This starting design is a nanobody, a single antibody domain of 120 residues, posed against a DUF721 domain-containing protein from Thiomonas. None of what follows has been tested at the bench: structures and outcomes alike are computed. Residues are numbered sequentially along each chain shown.

Target sequence: MRAINSHARNDRFSLLLHREAAGAVARDEALLVRAEAILRSWKQSNGINACRDWDEWLSLIARGPSVVVQVMVSEDEYATRLRQSSPFSVLVPPRKRWALLKEAKHEQGAA
Starting nanobody sequence: QVQLQESGGGLVQAGGSLRLSCAASGSIDSDELVGWYRQAPGKQRELVAAITGSGRKVYANSVKGRFTISRDNAANTVYLQMNSLKPEDTAVYYCNVFMILSRISFEDYWGQGTQVTVSS

Structure prediction before any mutation:
Amino acid sequence: MRAINSHARNDRFSLLLHREAAGAVARDEALLVRAEAILRSWKQSNGINACRDWDEWLSLIARGPSVVVQVMVSEDEYATRLRQSSPFSVLVPPRKRWALLKEAKHEQGAA
Amino acid sequence: QVQLQESGGGLVQAGGSLRLSCAASGSIDSDELVGWYRQAPGKQRELVAAITGSGRKVYANSVKGRFTISRDNAANTVYLQMNSLKPEDTAVYYCNVFMILSRISFEDYWGQGTQVTVSS
């Protein structure tokens, strides 16, 4: 069995973060409004150098919470790439973020 | 740095109206995200209405057409006009300002809340 590299561990941590955030989005759209505000702030401060994935996230948010949740929790390559630029990862509270990081590390190192 | 005080809550019969006010102690820039949230007993807080940095107004589906959010920058105040109230609108209503301090740093300012009770 091959050792899991840091990219797989980071992708797993990102997925766990987004599963946490997706639960909150499904219950209440407050995170979508905040994610939109963050994305627009990031674009404004980066100008023409803004990441194209931020526009993709804004498009998903405009389509509604169901589409956003589907991408947040999907394990396909598209979603995995998109989570690397996600505003939702910075909206998860630090205490929960640390717990999820421990979970991702435990899954990688469990005997 | 910003303190928020809600007012205008109370008891009202179904079909009635209330106007909530949120006075801020410090200046709120026109491009900051401001809004109203509510929390019923035993339930999680939920978004009711917000004004985004672009001035766009956003409403929860359950309140569209009945509630109107507005902002008076000169008075440093945010309002929520609530019409056609229903018993399910019963909750504590909170004013919120969401500030983006840096690329990865954000801050929420919340008021103490004002109770709205709608009797059937």
């Amino acid at each position: 069995m091959r050792a899991i590299n840091s990219h797989a561990r980071n992708d797993r941590f990102s997925l766990l973060l987004h599963r946490e955030a997706a639960g909150a989005v499904a219950r209440d759209e407050a995170l979508l409004v905040r994610a939109e505000a963050i994305l627009r702030s990031w674009k404004q401060s980066n100008g023409i150098n803004a990441c194209r994935d931020w526009d993709e996230w804004l498009s998903l948010i405009a389509r509604g919470p169901s589409v956003v949740v589907q991408v947040m929790v999907s394990e396909d390559e598209y979603a995995t790439r998109l989570r690397q630029s996600s505003p939702f990862s910075v909206l998860v509270p630090p205490r929960k973020r640390w717990a999820l990081l421990k979970e991702a590390k435990h899954e990688q190192g469990a005997a | 740095q910003v303190q928020l005080q809600e007012s205008g809550g109370g008891l009202v019969q179904a079909g009635g109206s209330l106007r909530l006010s949120c006075a801020a102690s410090g200046s709120i820039d026109s491009d900051e995200l401001v809004g109203w949230y509510r929390q019923a007993p035993g339930k999680q807080r939920e978004l009711v209405a917000a004004i985004t940095g672009s001035g766009r107004k956003v409403y929860a589906n359950s309140v569209k057409g009945r509630f109107t959010i507005s902002r008076d920058n000169a008075a440093n105040t945010v309002y929520l006009q609530m019409n056609s109230l229903k018993p399910e609108d019963t909750a504590v209503y909170y004013c919120n300002v969401f500030m983006i301090l840096s690329r990865i740093s954000f801050e929420d300012y919340w008021g103490q809340g004002t109770q709205v009770t709608v009797s059937s």

The nanobody sits on a helical surface of the target that mixes greasy residues (Ala30, Val33, Ala37, Ile38, Val90, Leu91), charged ones (Arg27, Arg34, Glu36, Arg40) and two tryptophans (Trp42, Trp54). Its CDR3 loop supplies much of the contact. Binder Phe98, Ile100 and Phe106 cover the greasy patch around target Ile38, Arg103 lies against both tryptophans, and Asn96 and Asp108 hold target Arg34 by a hydrogen bond and a salt bridge. From CDR1, Leu33 packs against target Val33 and Arg34; from CDR2, Arg56 pairs with target Glu36. Framework residues Tyr37, Gln44 and Leu47 add contacts at the edge. This is the first current lead, and each design below edits whichever lead stands at that point.

What happens to binding when the first design carries p.Val58Ile in CDR2 and p.Asp108Lys in CDR3?

Prediction: this pair is predicted to impair binding severely, so the lead stays as it is. Asp108 had a salt bridge with target Arg34, while Val58 only grazed target Val33. The model finds no binding arrangement it can trust for the edited design. A likely contributor is charge: lysine would set positive against positive at Arg34.

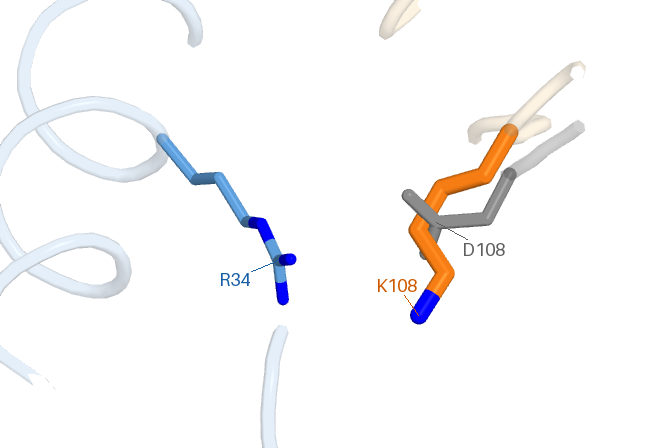
Close-up of p.Asp108Lys near target Arg34, with the old side chain gray, the new one orange and the target's residues blue. Throughout, dashed lines are the polar contacts of just the one model drawn; the text goes by what most predictions agree on, which may be fewer bonds.

The next design edits two CDR3 positions, p.Asn96Tyr and p.Arg103Asn. Does it hold on?

Prediction: a large loss; the design is predicted to impair binding, and neither edit is kept. In the lead, Asn96 hydrogen-bonds to target Arg34, and Arg103 packs against target Trp42 and Trp54 while its backbone bonds to Trp42. No dependable pose replaces these. Tyrosine's bulk at 96 and asparagine's shortness at 103 may both matter, but the pair cannot separate them.

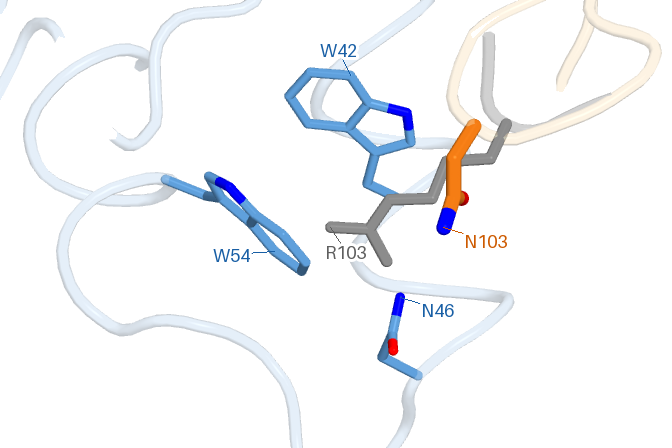
Close-up of p.Arg103Asn with target residues Trp42, Asn46 and Trp54.

How does the lead respond to p.Leu33Asp in CDR1 together with p.Phe98Leu in CDR3?

Prediction: binding is again predicted to be strongly impaired, and the lead is unchanged. Leu33 packed on target Val33 and Arg34, and Phe98 on Arg34, Ile38 and Leu91. With both edited, the model settles on no reliable pose. Putting a charged aspartate beside greasy Val33 is a plausible cost, though the share due to Phe98Leu is unknown.

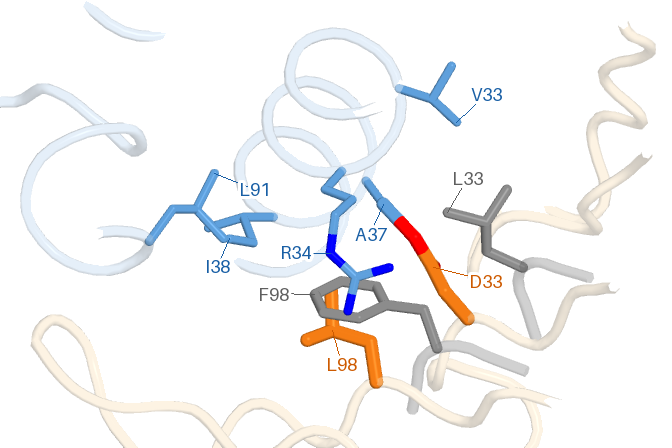
Close-up of p.Leu33Asp and p.Phe98Leu with target residues Val33, Arg34, Ala37, Ile38 and Leu91.

Now a design with two greasy replacements: p.Leu33Val in CDR1 and p.Arg103Leu in CDR3. Better, worse or level?

Prediction: worse, by a plain margin; it is predicted to impair binding and is set aside. Val33 of the binder still meets target Val33 but loses Arg34. Leu103 keeps its packing on target Trp42, yet gives up Trp54 and the backbone hydrogen bond. Both new side chains are smaller than the old, which probably explains the reduced contact.

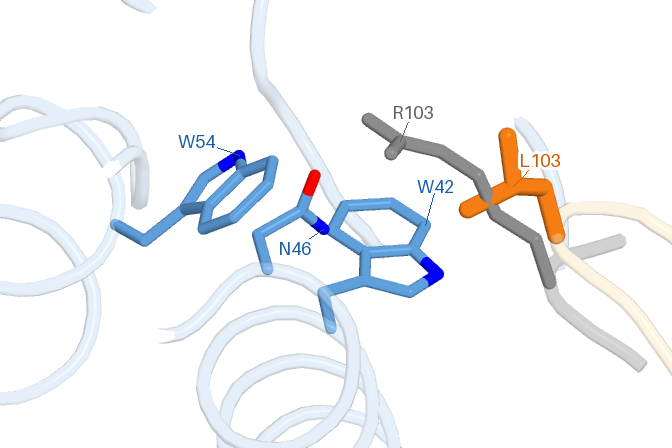
Close-up of p.Arg103Leu with target residues Trp42, Asn46 and Trp54.

What if the same two positions receive aromatic rings, p.Leu33Phe and p.Arg103Trp?

Prediction: the design is predicted to impair binding by a large margin, so the lead stands. The old contacts, Leu33 on target Val33 and Arg34 and Arg103 on the two tryptophans, have no trustworthy successors. Perhaps the bulky, rigid rings do not fit where flexible chains did, but nothing here shows which one is at fault.

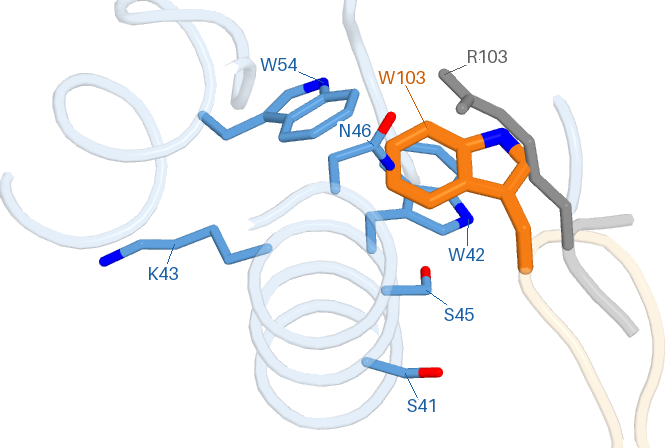
Close-up of p.Arg103Trp, laid onto the earlier design's pose, with target residues Ser41, Trp42, Lys43, Ser45, Asn46 and Trp54.

Another design edits CDR3 twice, with p.Phe98Ile and p.Arg103Tyr. Where does it land?

Prediction: far below the lead, since it is predicted to impair binding strongly; neither edit goes forward. Phe98 had covered target Arg34, Ile38 and Leu91, and Arg103 had covered Trp42 and Trp54. The model offers no firm pose for the replacements. Isoleucine lacks phenylalanine's flat aromatic face, which may weaken the first of these contacts.

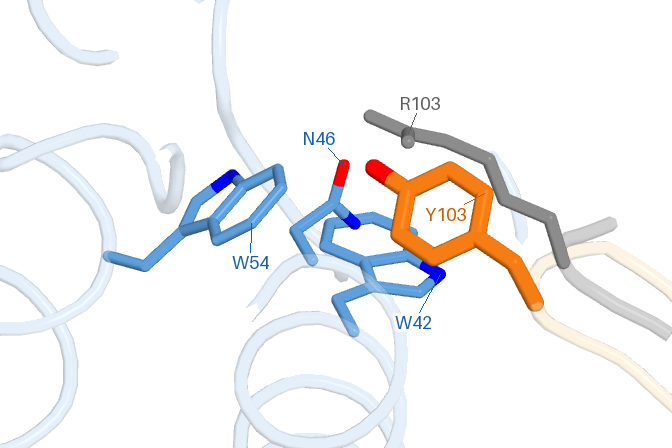
Close-up of p.Arg103Tyr, laid onto the earlier design's pose, with target residues Trp42, Asn46 and Trp54.

Does the lead tolerate p.Arg103Asn when it comes with p.Asp108Glu, also in CDR3?

Prediction: not fully; the pair is predicted to impair binding, though less drastically than many of the others, and the lead is kept. Glu108 preserves the salt bridge with target Arg34. Asn103 keeps the backbone bond to target Trp42 and adds a second hydrogen bond there, but no longer packs on Trp54, and Phe106 loses Ile38. Asparagine's shorter side chain probably covers less of the tryptophan pair.

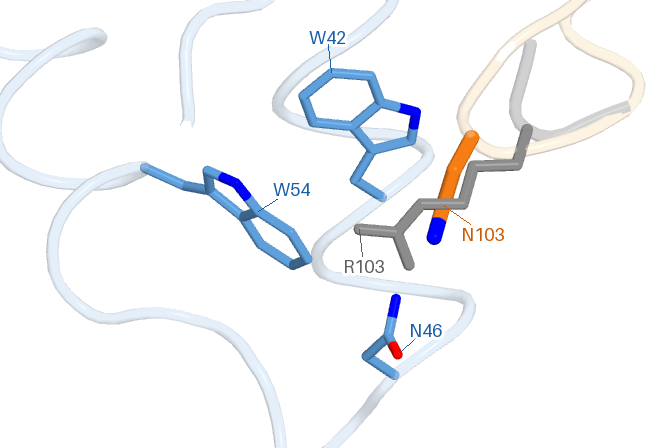
Close-up of p.Arg103Asn with target residues Trp42, Asn46 and Trp54.

The next design changes two polar residues to greasy ones, p.Glu32Ile in CDR1 and p.Thr52Met in CDR2. What follows?

Prediction: a large gain. The design is predicted to improve binding, and both edits are carried forward in a new current lead. Neither Glu32 nor Thr52 had a steady target contact. Ile32 still has none, but Met52 now packs on target Glu36 and Ala37. Nearby, Asp31 gains a hydrogen bond to target Ser41, and Arg56 packs on Glu36 while sitting close to the like-charged Arg40. Methionine's longer, greasy chain likely helps fill this area, but the two edits were not tried apart.

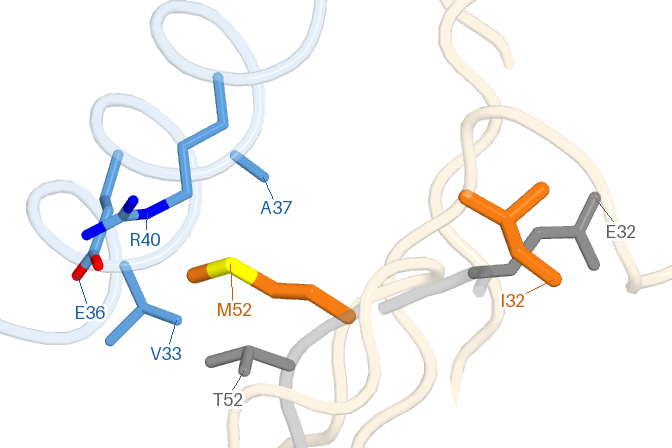
Close-up of p.Thr52Met and p.Glu32Ile with target residues Val33, Glu36, Ala37 and Arg40.

On this new lead, what do p.Asn96Asp and p.Phe106Leu, both in CDR3, do?

Prediction: very little; binding is predicted to be about unchanged, and the lead stays. Asp96 turns the hydrogen bond to target Arg34 into a salt bridge. Leu106 keeps the packing of Phe106 on target Ile38 and Val90. Each replacement preserves the type of contact its site makes, which fits the level result.

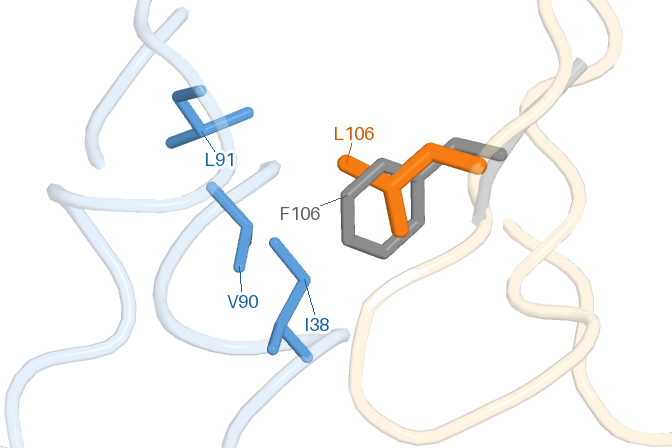
Close-up of p.Phe106Leu with target residues Ile38, Val90 and Leu91.

Consider p.Arg56Asn in CDR2 with p.Ile100Tyr in CDR3. Is the lead improved?

Prediction: no, the design is predicted to impair binding by a plain margin and is dropped. Asn56 loses the salt bridge with target Glu36, keeping only packing on Arg40. Tyr100 leaves target Ala37, Ile38 and Ser41 for Trp42 and Val90, while Arg103 loses its contacts with Trp42 and Asp31 its bond to Ser41. Ile32 gains packing on Ala37 and Ile38, evidently too little to compensate. Removing the charge at 56 is one likely cost.

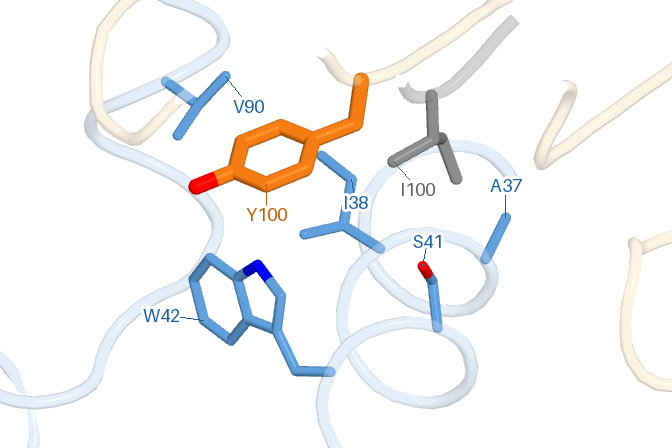
Close-up of p.Ile100Tyr with target residues Ala37, Ile38, Ser41, Trp42 and Val90.

What about p.Val58Ser in CDR2 alongside p.Arg103Met in CDR3?

Prediction: no clear change in binding is predicted, so the lead is retained. Ser58 still packs on target Val33. Met103 keeps everything Arg103 had: the packing on Trp42 and Trp54 and the backbone bond to Trp42. Arg56 does lose its packing on Glu36. Methionine is long and flexible like arginine, so reach may matter more than charge at 103.

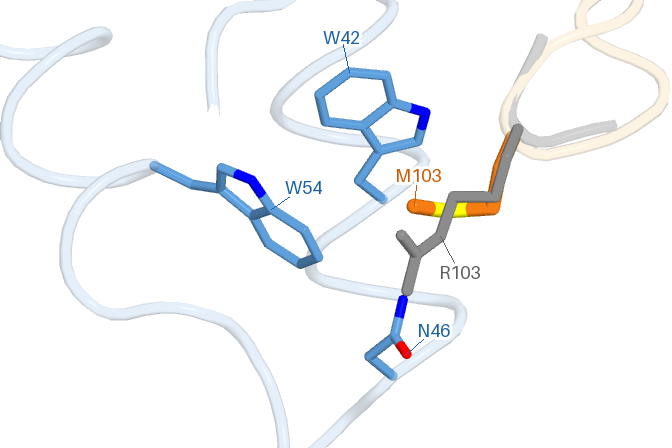
Close-up of p.Arg103Met with target residues Trp42, Asn46 and Trp54.

Two larger aromatics come next, p.Leu33Phe in CDR1 and p.Phe98Trp in CDR3. How does this design fare?

Prediction: it is predicted to impair binding by a large margin, and neither edit is adopted. Phe33 keeps target Val33 but loses Arg34 and Ala37. Trp98 holds Arg34 and Ile38 and even adds Leu91. Elsewhere, Asp31 loses its bond to Ser41 and Arg103 its packing on Trp54. The added bulk may disturb neighbouring contacts, though those listed do not fully explain so large a drop.

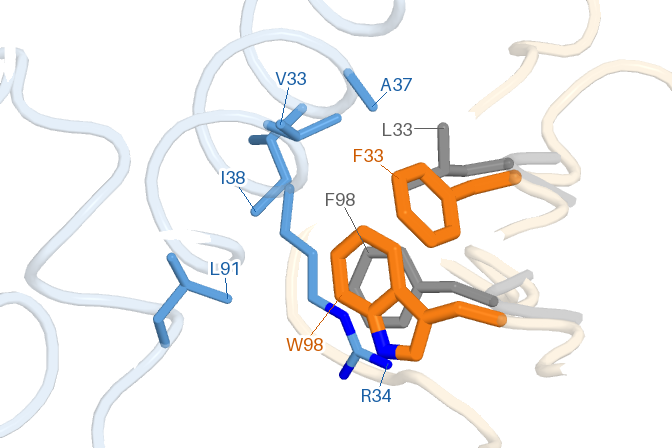
Close-up of p.Phe98Trp and p.Leu33Phe with target residues Val33, Arg34, Ala37, Ile38 and Leu91.

Do the conservative edits p.Arg56Lys in CDR2 and p.Ile100Leu in CDR3 shift the balance?

Prediction: hardly at all; binding is predicted to stay about level, and the lead is kept. Lys56 retains the salt bridge with target Glu36. Leu100 makes only slight contact with Ile38, Ser41 and Trp42, and Asp31 and Phe106 each lose a contact, but Ile32 now packs on Ala37, Ile38 and Ser41. Keeping the positive charge at 56 probably helps hold the result steady.

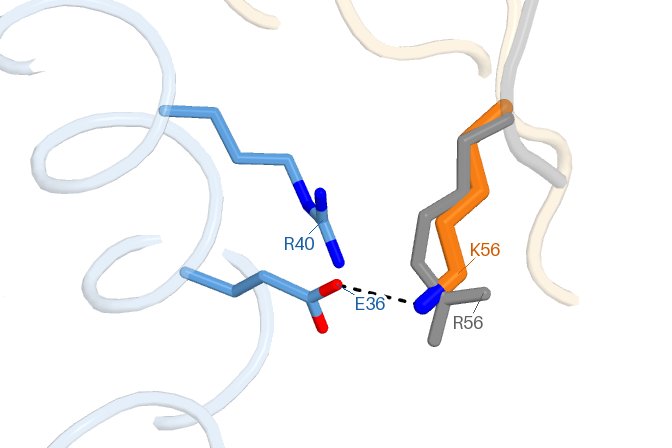
Close-up of p.Arg56Lys with target residues Glu36 and Arg40.

What does the lead become with two small or polar side chains in CDR3, p.Phe98Gln and p.Arg103Ser?

Prediction: much weaker, as the design is predicted to impair binding strongly; the lead remains. The nanobody now sits differently on the target. Gln98 packs on Ala37 instead of Arg34 and Ile38, and Ser103 merely brushes Lys43 and Gly47, far from its old tryptophan contacts. Losing two large packing side chains at once plausibly undermines the original arrangement.

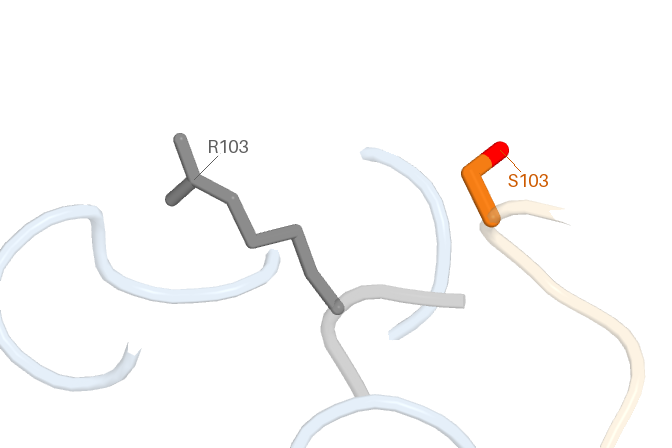
Close-up of p.Arg103Ser, with the old binder laid onto the new pose and no target residue close enough to be drawn.

The next design pairs p.Ile104Asp with p.Phe106Val in CDR3. Which way does it go?

Prediction: upward, by a plain margin. The design is predicted to improve binding, and both edits join the current lead. Ile104 only skimmed target Val90; Asp104 makes slight contact with Val90 and Arg97. Val106 keeps Val90 but gives up Ile38, and Arg103 loses its backbone bond to Trp42. Aspartate's negative charge near positive Arg97 may help, but the contacts alone do not account for the gain.

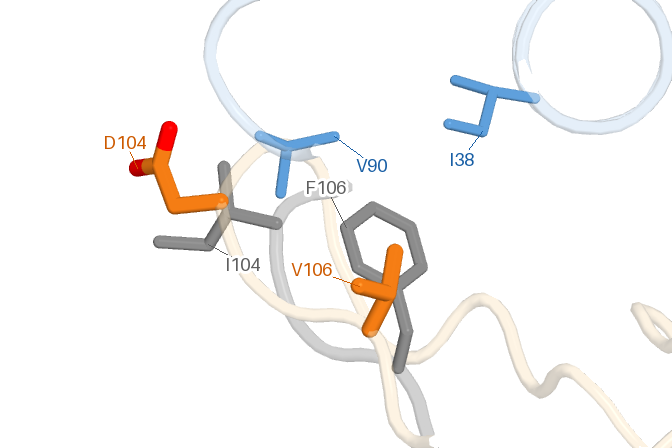
Close-up of p.Phe106Val and p.Ile104Asp with target residues Ile38 and Val90.

From this lead, what do p.Asn96Ser and p.Arg103Ser in CDR3 do?

Prediction: they are predicted to impair binding plainly, and the lead stands. Ser96 only grazes target Arg34, without the hydrogen bond Asn96 made. Ser103 scarcely reaches Trp42 and Val90, and the packing on Trp54 is gone. Asp31 also loses its bond to Ser41, and Ile100 its packing on Ala37. Serine is probably too small to do the work of either residue.

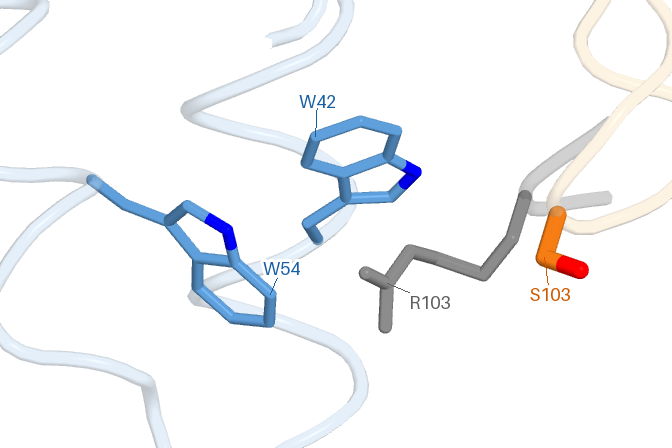
Close-up of p.Arg103Ser with target residues Trp42 and Trp54.

The overall best is therefore the lead carrying p.Glu32Ile, p.Thr52Met, p.Ile104Asp and p.Phe106Val, with predicted binding far better than the starting design's.

Final nanobody sequence: QVQLQESGGGLVQAGGSLRLSCAASGSIDSDILVGWYRQAPGKQRELVAAIMGSGRKVYANSVKGRFTISRDNAANTVYLQMNSLKPEDTAVYYCNVFMILSRDSVEDYWGQGTQVTVSS

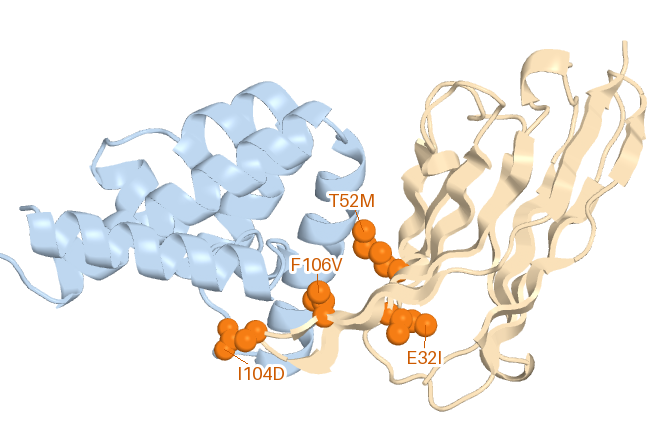
The whole final complex, with the target pale blue, the binder pale orange and the side chains that differ from the start shown as orange spheres.

What, then, does this target want from a binder? The predictions favor acidic or hydrogen-bonding side chains facing target Arg34: Asp108, where glutamate keeps the salt bridge, and Asn96, where aspartate is also tolerated. Lysine at 108 and tyrosine or serine at 96 appear only in losing pairs. At 56, a positive charge facing target Glu36 is favored; lysine serves, while asparagine comes with a loss.

The greasy patch favors leucine at 33 and phenylalanine at 98, as every replacement tried there belongs to a weaker design, though always with a second edit. Ile100 can become leucine at little cost, but tyrosine comes with a loss. Position 106 accepts leucine, and valine is part of a gain. Met52 also belongs to a winning pair.

Against target Trp42 and Trp54, position 103 favors a long, flexible side chain: arginine or methionine. Asparagine, serine, leucine, tyrosine and tryptophan all fall in weaker designs. The things to avoid are positive charge at Arg34, short side chains at the tryptophans, and extra bulk at Leu33. Because the edits were always made in pairs, each of these lessons is a lead to test one edit at a time.